Target, a 3-hydroxyacyl-ACP dehydratase from Chitinophagaceae (possibly one domain of it): MLLQNNFFAIQATHTEAQRIVASCTIDPEHAIFEGHFPKQPVVPGVCMVQMIKEILEQGIGKKLFLRAASQLKFLQLLVPQKGAIITADLSWKTDDENRYILTASLLYEEKAVMKMNAHFTEM

Starting design, a 72-residue minibinder: DEEEIEKIIKKAKKKKEEYEDAINSNPEPTPETEKARQKLEFAKSLLRLFENIKDEELLLQLLQLYEVIIDQ

Predicted complex (target, then binder):
Amino acid sequence: MLLQNNFFAIQATHTEAQRIVASCTIDPEHAIFEGHFPKQPVVPGVCMVQMIKEILEQGIGKKLFLRAASQLKFLQLLVPQKGAIITADLSWKTDDENRYILTASLLYEEKAVMKMNAHFTEM
Amino acid sequence: DEEEIEKIIKKAKKKKEEYEDAINSNPEPTPETEKARQKLEFAKSLLRLFENIKDEELLLQLLQLYEVIIDQ
């Protein structure tokens, strides 16, 4: 895991058959934030996608390739604060070819900061 | 790896210019210009990370995600 236990940490999960809700923290002192942005740390959008990928991989126990990301929306800037909880809400289905069709959002203080529909395949 | 990184960065810079041109040519908020604005911010964020991330494995992974996303 490239970001887990480095950039972000999972504090708790609630797992159902094809849904995961993960409570996460992001390290506001991570080196990524030195350049993004020096006056105001902001979580990069591509890091949000990677976080979701890593949470899904942990939940299903398989390494995945991102094949498509449709309806990717960044609804609010996410400013990292020590101890602040970001909630990842992931729901997926499998199709006839064992592809994972994901609907995901990241929430802060009950507001969505990002939403994504994506397709993954097993590596 | 350095060649793949440079290829994706060149693509991101080209896409950034395309989105800027589209927005400047039609500044009214339409579904097309709002989509372009989001893609522009995504490209700008990626280019900032490239300037500052030292971990090449992480950088390559993030760039590969970006490439999949932008080709949609």
């Amino acid at each position: 895991m490239l970001l887990q236990n480095n950039f972000f940490a999972i504090q708790a999960t609630h797992t159902e058959a094809q849904r995961i809700v993960a409570s996460c923290t992001i390290d506001p002192e991570h080196a990524i934030f030195e350049g993004h942005f020096p006056k105001q740390p902001v979580v990069p959008g591509v890091c949000m996608v990677q976080m979701i990928k890593e949470i899904l991989e942990q939940g299903i126990g398989k390494k995945l390739f991102l094949r498509a990301a449709s309806q990717l929306k960044f609804l609010q800037l996410l400013v990292p604060q020590k101890g602040a909880i970001i909630t990842a809400d992931l729901s997926w289905k499998t199709d006839d070819e064992n592809r994972y069709i994901l609907t995901a959002s990241l929430l802060y203080e009950e507001k969505a900061v990002m939403k994504m529909n994506a397709h993954f395949t097993e590596m | 790896d350095e060649e793949e990184i440079e290829k994706i960065i060149k693509k991101a810079k080209k896409k950034k210019e395309e989105y800027e041109d589209a927005i400047n040519s039609n500044p009214e908020p339409t579904p097309e210009t709002e989509k372009a604005r989001q893609k522009l911010e995504f490209a700008k964020s990626l280019l900032r990370l490239f300037e500052n991330i030292k971990d090449e494995e992480l950088l390559l992974q993030l760039l590969q995600l970006y490439e999949v996303i932008i080709d949609q």

The site on the target is largely nonpolar. It takes in helical residues such as Ile32, Gly35, Val46, Val49 and Gln50, a strand from Leu66 to Ser70, and loop residues including Leu2, Leu3, His36, Phe37, Pro44 and Phe74. The binder meets it mainly with its second and third helices. Every structure and outcome here is a computed prediction, untested by experiment.

## Trial 1: Leu49Met/Leu58Val

Q: Is Leu49Met/Leu58Val predicted to favour binding or disfavour it?

A: To disfavour it, strongly. In the starting design, binder Leu49 in the second helix rests on the target's His36 and Pro44, while Leu58 in the third meets target Leu3. The variant cannot be placed reliably on the target. Methionine is more flexible than leucine and valine is shorter, so either could loosen the fit, but their effects cannot be separated here.

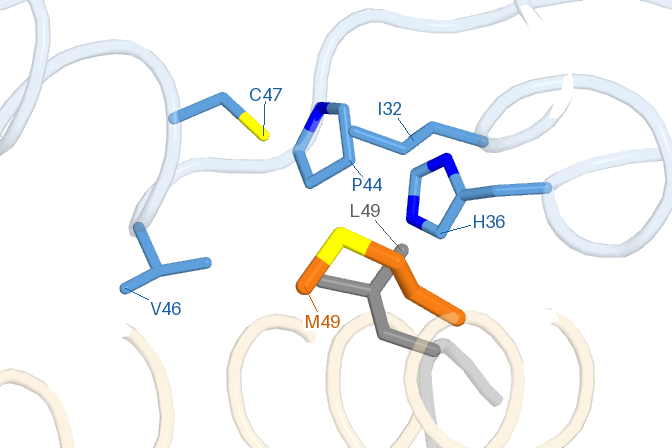
Leu49Met near target Ile32, His36, Pro44 and Val46, with the old side chain gray, the new one orange and target residues blue. Each close-up shows one of several predicted models, with close polar atoms joined by dashes; the text goes by what most predictions agree on, which may be fewer bonds.

## Trial 2: Arg48Asn/Leu49Ile

Q: Is Arg48Asn/Leu49Ile expected to increase the binder's affinity for the target?

A: No; a large decrease is expected. Binder Arg48 hydrogen bonds to the backbone of target Gly35 and lies against Phe37. Asparagine has less reach, and isoleucine next door changes the shape presented to the target's His36 and Pro44. No dependable binding arrangement emerges, and neither replacement can take the blame alone.

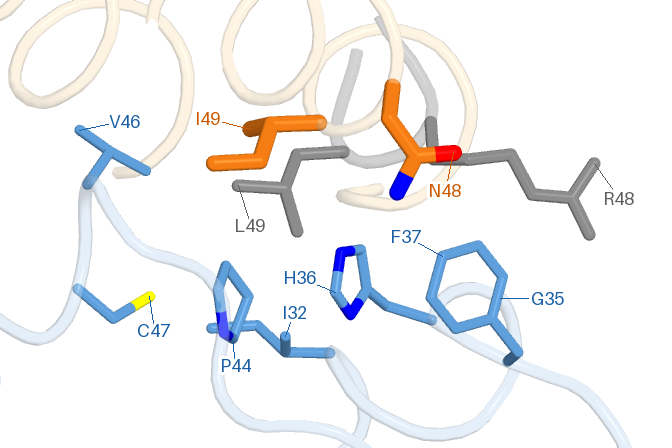
Arg48Asn/Leu49Ile, with target residues including Gly35, His36, Phe37 and Pro44.

## Trial 3: Gln61Leu

Q: Is the Gln61Leu variant likely to gain or lose affinity?

A: Likely to lose a great deal. From the third helix, binder Gln61 touches target Leu2 and hydrogen bonds to Gln50. With leucine there, the binder's placement becomes uncertain. Leucine offers nonpolar surface but cannot make that hydrogen bond, which suggests that target Gln50 needs a polar partner.

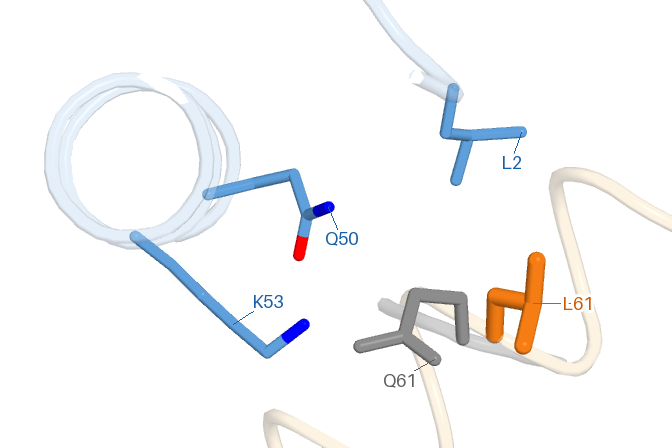
Gln61Leu beside target Leu2, Gln50 and Lys53.

## Trial 4: Phe42Glu

Q: Does the prediction for Phe42Glu favour binding or disfavour it?

A: It favours it. Binder Phe42, in the second helix, sits against the target's Gly45, Val46 and Phe74, whereas glutamate only grazes Phe74. Nearby, binder Ser45 trades its contact and hydrogen bond with target His36 for contact with Phe37, which binder Arg48 leaves.

These mostly lost contacts do not explain the gain, though the bulky ring may have kept the helix from settling well. Phe42Glu is carried forward as the running best.

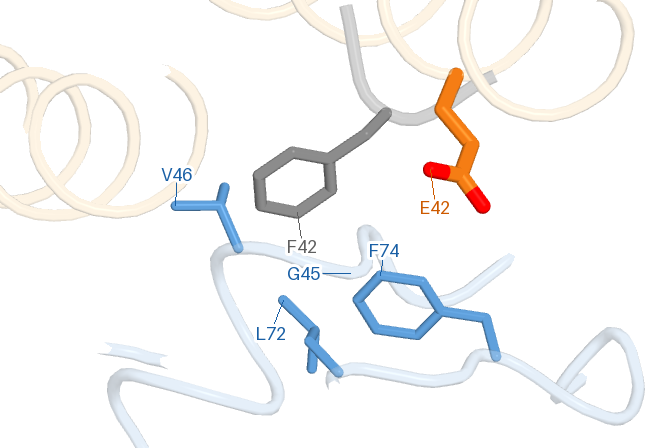
Phe42Glu with target Gly45, Val46, Leu72 and Phe74.

## Trial 5: Leu49Ile

Q: Is Leu49Ile on its own expected to increase affinity?

A: No; a decrease from the running best is expected. Isoleucine at binder position 49 touches the same target residues as leucine, His36 and Pro44, so the contacts alone give no reason. It does branch closer to the backbone, which may suit both the helix and this surface less well. Leucine stays.

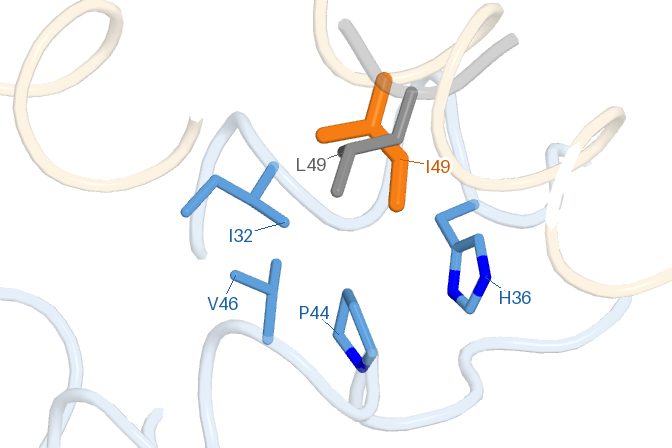
Leu49Ile among target Ile32, His36, Pro44 and Val46.

## Trial 6: Phe50Leu/Glu57Asp

Q: Is the Phe50Leu/Glu57Asp variant likely to gain or lose affinity?

A: Likely neither; affinity probably holds. Binder Phe50 only brushes target Val46, and leucine makes no lasting contact. In the third helix, shortening Glu57 to aspartate leaves just a light touch on target Leu2.

Elsewhere, binder Gln38 reaches target Phe74 and hydrogen bonds to the Leu72 backbone. Binder Ser45 leaves Phe37 and regains its bond to His36, while binder Leu65 loses Val46. These shifts may cancel out, and neither replacement is kept.

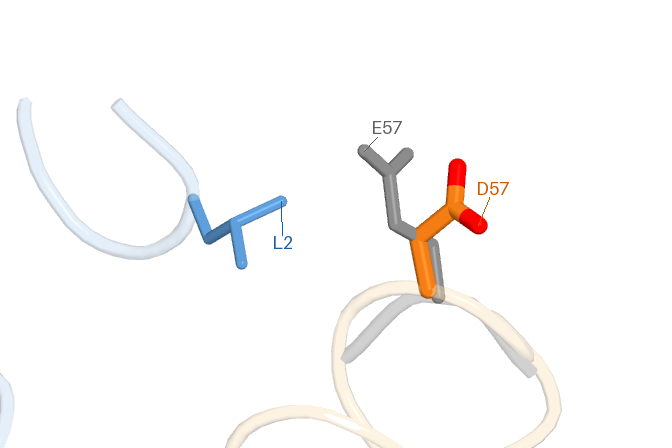
Glu57Asp next to target Leu2.

## Trial 7: Leu49Arg

Q: Is Leu49Arg predicted to favour binding or disfavour it?

A: To disfavour it, by a wide margin. Arginine keeps leucine's contact with target Pro44, gives up His36, lies along Ile32 and hydrogen bonds to the backbones of Ile32 and Val42. Binder Ile69 also gains target Val49, while Ser45 loses Phe37. The new hydrogen bonds probably cannot repay the cost of putting a long, charged side chain where a compact nonpolar one fits.

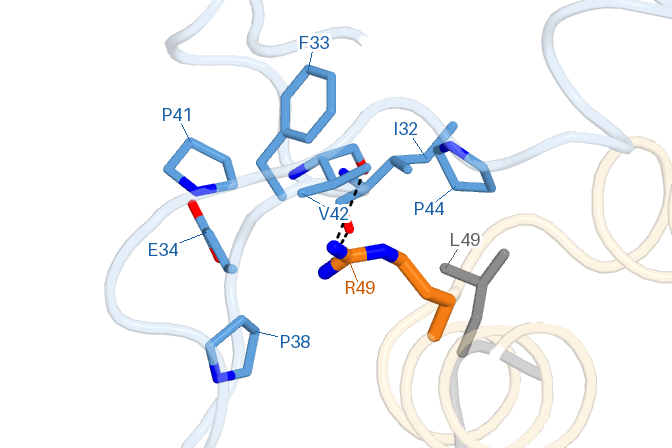
Leu49Arg, with target residues including Ile32, Val42 and Pro44.

## Trial 8: Asn52Thr

Q: Is Asn52Thr expected to increase affinity?

A: Yes, an increase is expected. Binder position 52 lies at the end of the second helix, and both side chains only skim target Gly35, so the contacts leave the gain unexplained. Threonine's methyl group may suit the nonpolar surroundings better than an amide does. Asn52Thr joins Phe42Glu in the running best.

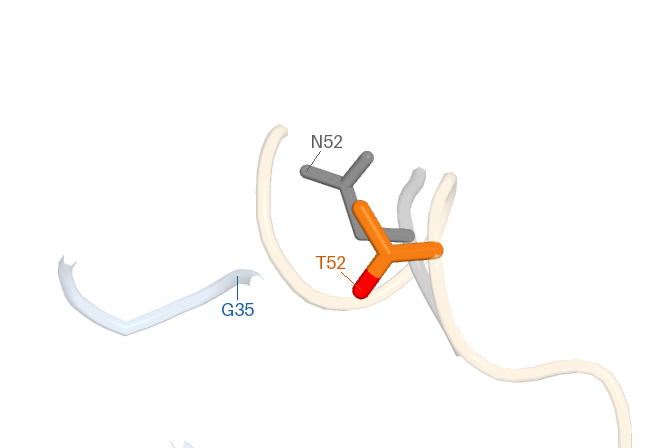
Asn52Thr near target Gly35.

## Trial 9: Gln38Met

Q: Is the Gln38Met variant likely to gain or lose affinity?

A: Likely neither; little change is predicted. Gln38, in the binder's second helix, has no persistent contact with the target in the running best, and methionine finds none either. Extra nonpolar surface presumably earns nothing without a partner, and glutamine stays.

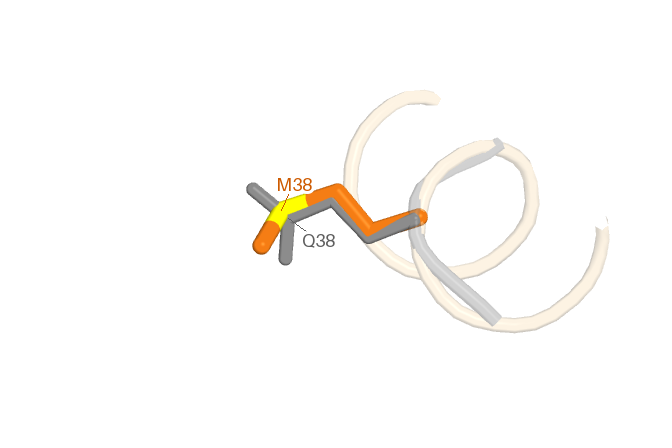
Gln38Met, with no target residue close enough to be drawn.

## Trial 10: Leu62Ala

Q: Does the prediction for Leu62Ala favour binding or disfavour it?

A: It disfavours it heavily. Binder Leu62 extends from the third helix to the target's Val46 and Gln50. With alanine, the complex has no reliable predicted arrangement. A lone methyl group probably leaves a gap in the middle of the interface, where leucine's bulk is needed.

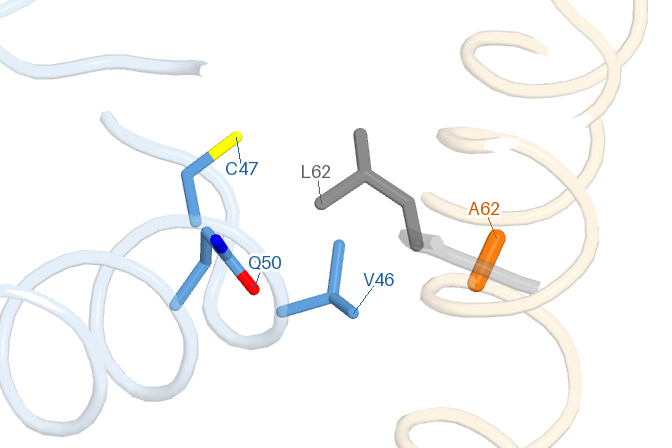
Leu62Ala, laid onto the earlier design's pose, with target Val46, Cys47 and Gln50.

## Trial 11: Gln72Ser

Q: Is Gln72Ser expected to increase affinity?

A: No; essentially no change is expected. Gln72, the binder's last residue, lies against Ala68 and Ala69 on the target strand. Serine loses Ala68 but still touches Ala69 and hydrogen bonds to its backbone, while binder Val68 picks up target Arg67. A bond at a mobile chain end may be worth little, since water competes for it. Glutamine is retained.

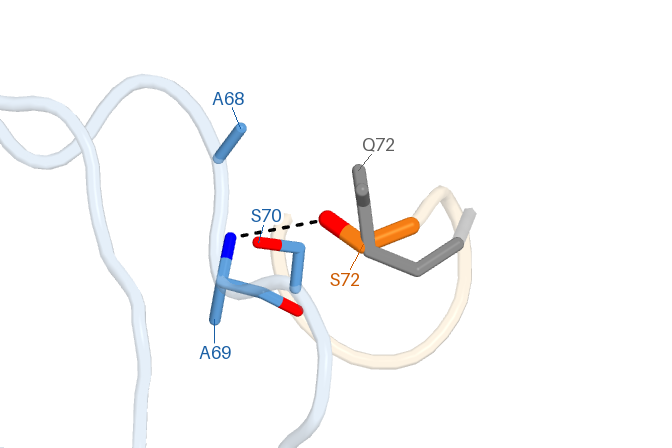
Gln72Ser alongside target Ala68, Ala69 and Ser70.

## Trial 12: Leu49Pro

Q: Is the Leu49Pro variant likely to gain or lose affinity?

A: Likely to lose a lot. In the running best, binder Leu49 reaches the target's Ile32, Gly35, His36 and Pro44; proline keeps only His36 and Pro44. Its neighbours shift too: binder Leu46 meets target Gly45, Phe50 meets Val46, and Arg48 takes over Phe37 from Ser45. Proline is short and lacks the backbone hydrogen a helix relies on, so it probably both underfills the spot and distorts the helix.

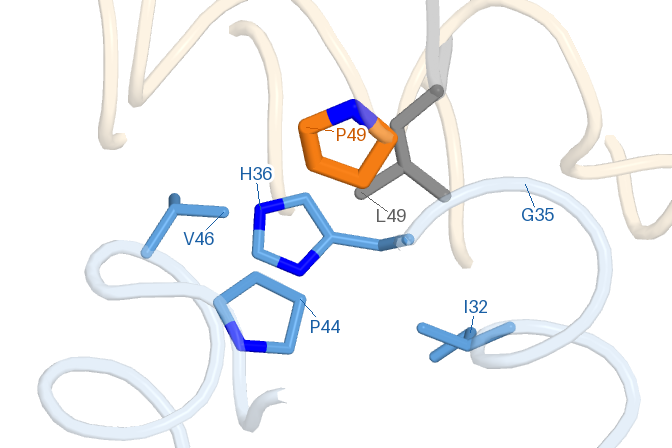
Leu49Pro with target Ile32, Gly35, His36, Pro44 and Val46.

## Trial 13: Leu65Tyr

Q: Is Leu65Tyr predicted to favour binding or disfavour it?

A: To disfavour it sharply. Binder Leu65, in the third helix, nestles among the target's Val46, Val49, Gln50 and Leu66. Tyrosine keeps those partners and adds a hydrogen bond to Gln50.

However, binder Gln61 and Leu62 no longer lie snugly against Gln50, and Val68 loses target Ala68, although Ile69 gains Phe74. The larger ring appears to win its own contacts by displacing its neighbours.

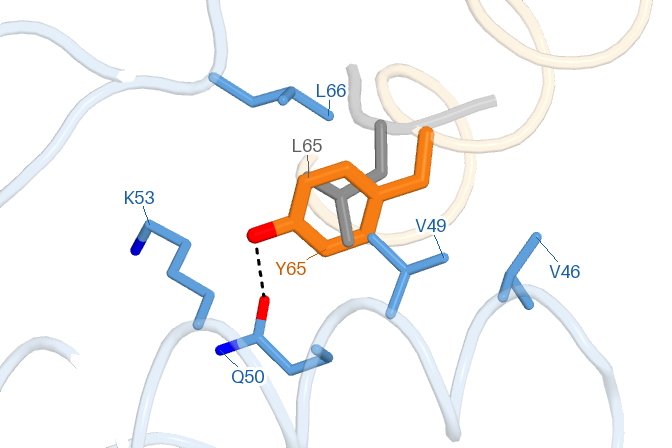
Leu65Tyr among target Val46, Val49, Gln50, Lys53 and Leu66.

## Trial 14: Glu41Phe/Arg48Gly

Q: Is Glu41Phe/Arg48Gly expected to increase affinity?

A: Yes, an increase is expected. By now, neither Glu41 nor Arg48 in the binder's second helix holds a regular contact with the target. The new Phe41 settles against the target's Phe37 and Leu77, and Gly48 just grazes Gly35. Binder Glu42 gains firmer contact with target Phe74, and Ser45 returns from Phe37 to touch and hydrogen bond with His36.

An aromatic ring covering a nonpolar patch is a plausible cause, but removing arginine's bulk could also help, and neither replacement is tested alone. Both enter the running best.

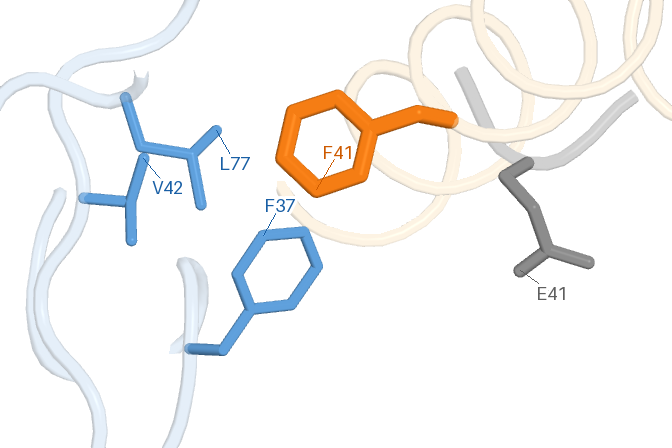
Glu41Phe with target Phe37, Val42 and Leu77.

## Trial 15: Ser45Ile

Q: Is the Ser45Ile variant likely to gain or lose affinity?

A: Likely to lose it, and substantially. Binder Ser45 touches target His36 and hydrogen bonds to it. Isoleucine has no hydroxyl, though a bond to His36 persists through the binder's backbone. It adds contact with target Pro44, and binder Leu46 gains Val46. Farther along the helix, Glu42 loses target Phe74 and Thr52 loses Ile32, suggesting that the bulkier side chain nudges the helix out of position.

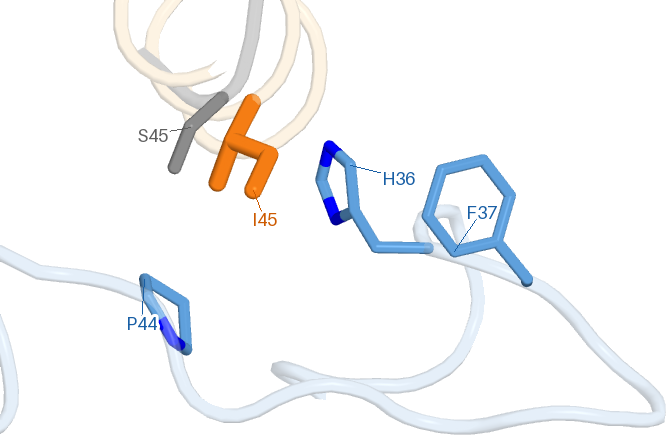
Ser45Ile beside target His36, Phe37 and Pro44.

## Trial 16: Leu49Ile

Q: In the current running best, is Leu49Ile predicted to favour binding or disfavour it?

A: To disfavour it. Leucine at binder position 49 meets the target's His36 and Pro44, while isoleucine now reaches only Pro44. As in trial 5, the two are equal in size and similarly nonpolar, so shape or helix preference is the likely difference. Leucine stays.

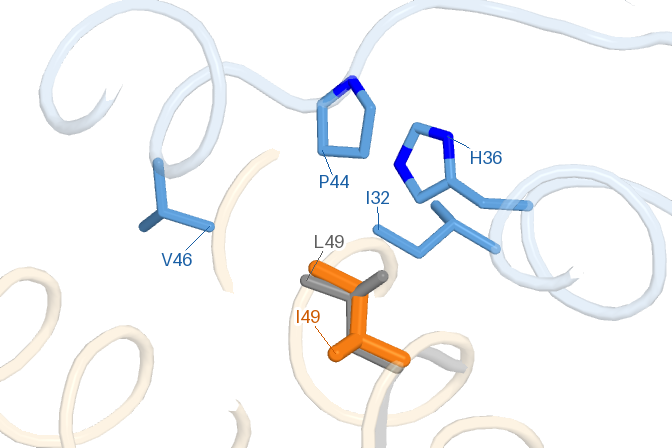
Leu49Ile with target Ile32, His36, Pro44 and Val46.

## What this target wants

The best design overall comes from trial 14 and carries Glu41Phe/Phe42Glu/Arg48Gly/Asn52Thr. It is predicted to bind far better than the starting design, with a confidently modelled interface.

Its sequence: DEEEIEKIIKKAKKKKEEYEDAINSNPEPTPETEKARQKLFEAKSLLGLFETIKDEELLLQLLQLYEVIIDQ

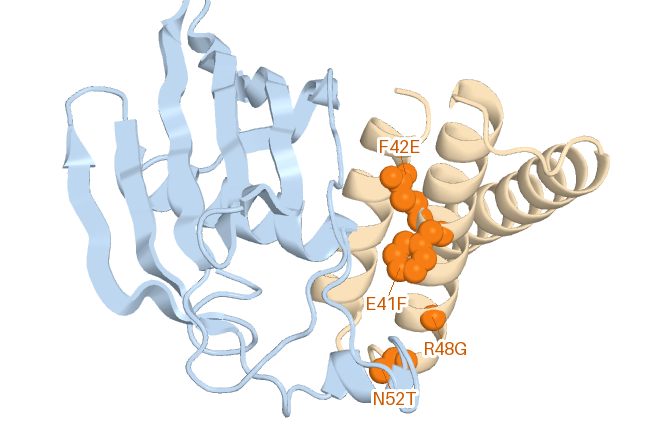
The final complex, with the target pale blue, the binder pale orange and the side chains that differ from the start as orange spheres.

On the binder's second helix, the predictions favour leucine at 49 against the target's His36 and Pro44, and a small, polar serine at 45 bonded to His36. They prefer glutamate to phenylalanine at 42, and threonine to asparagine at 52, which ends up against target Ile32 and Gly35. Phenylalanine at 41, covering target Phe37 and Leu77, is favoured together with glycine at 48.

On the third helix, they favour glutamine at 61 as a partner for target Gln50, with leucines at 62 and 65 filling the surface around the target's Val46, Val49 and Leu66. Binder Ile53, Leu58, Val68 and Ile69 supply further nonpolar contact, though none is varied alone. Positions 38, 50, 57 and 72 appear to tolerate the replacements tried.

The predictions argue against isoleucine, arginine or proline at binder position 49, extra bulk at 45 or 65, shrinking Leu62, and removing the amide of Gln61. Here they favour side chains that fit without disturbing their neighbours, even over ones that add a hydrogen bond.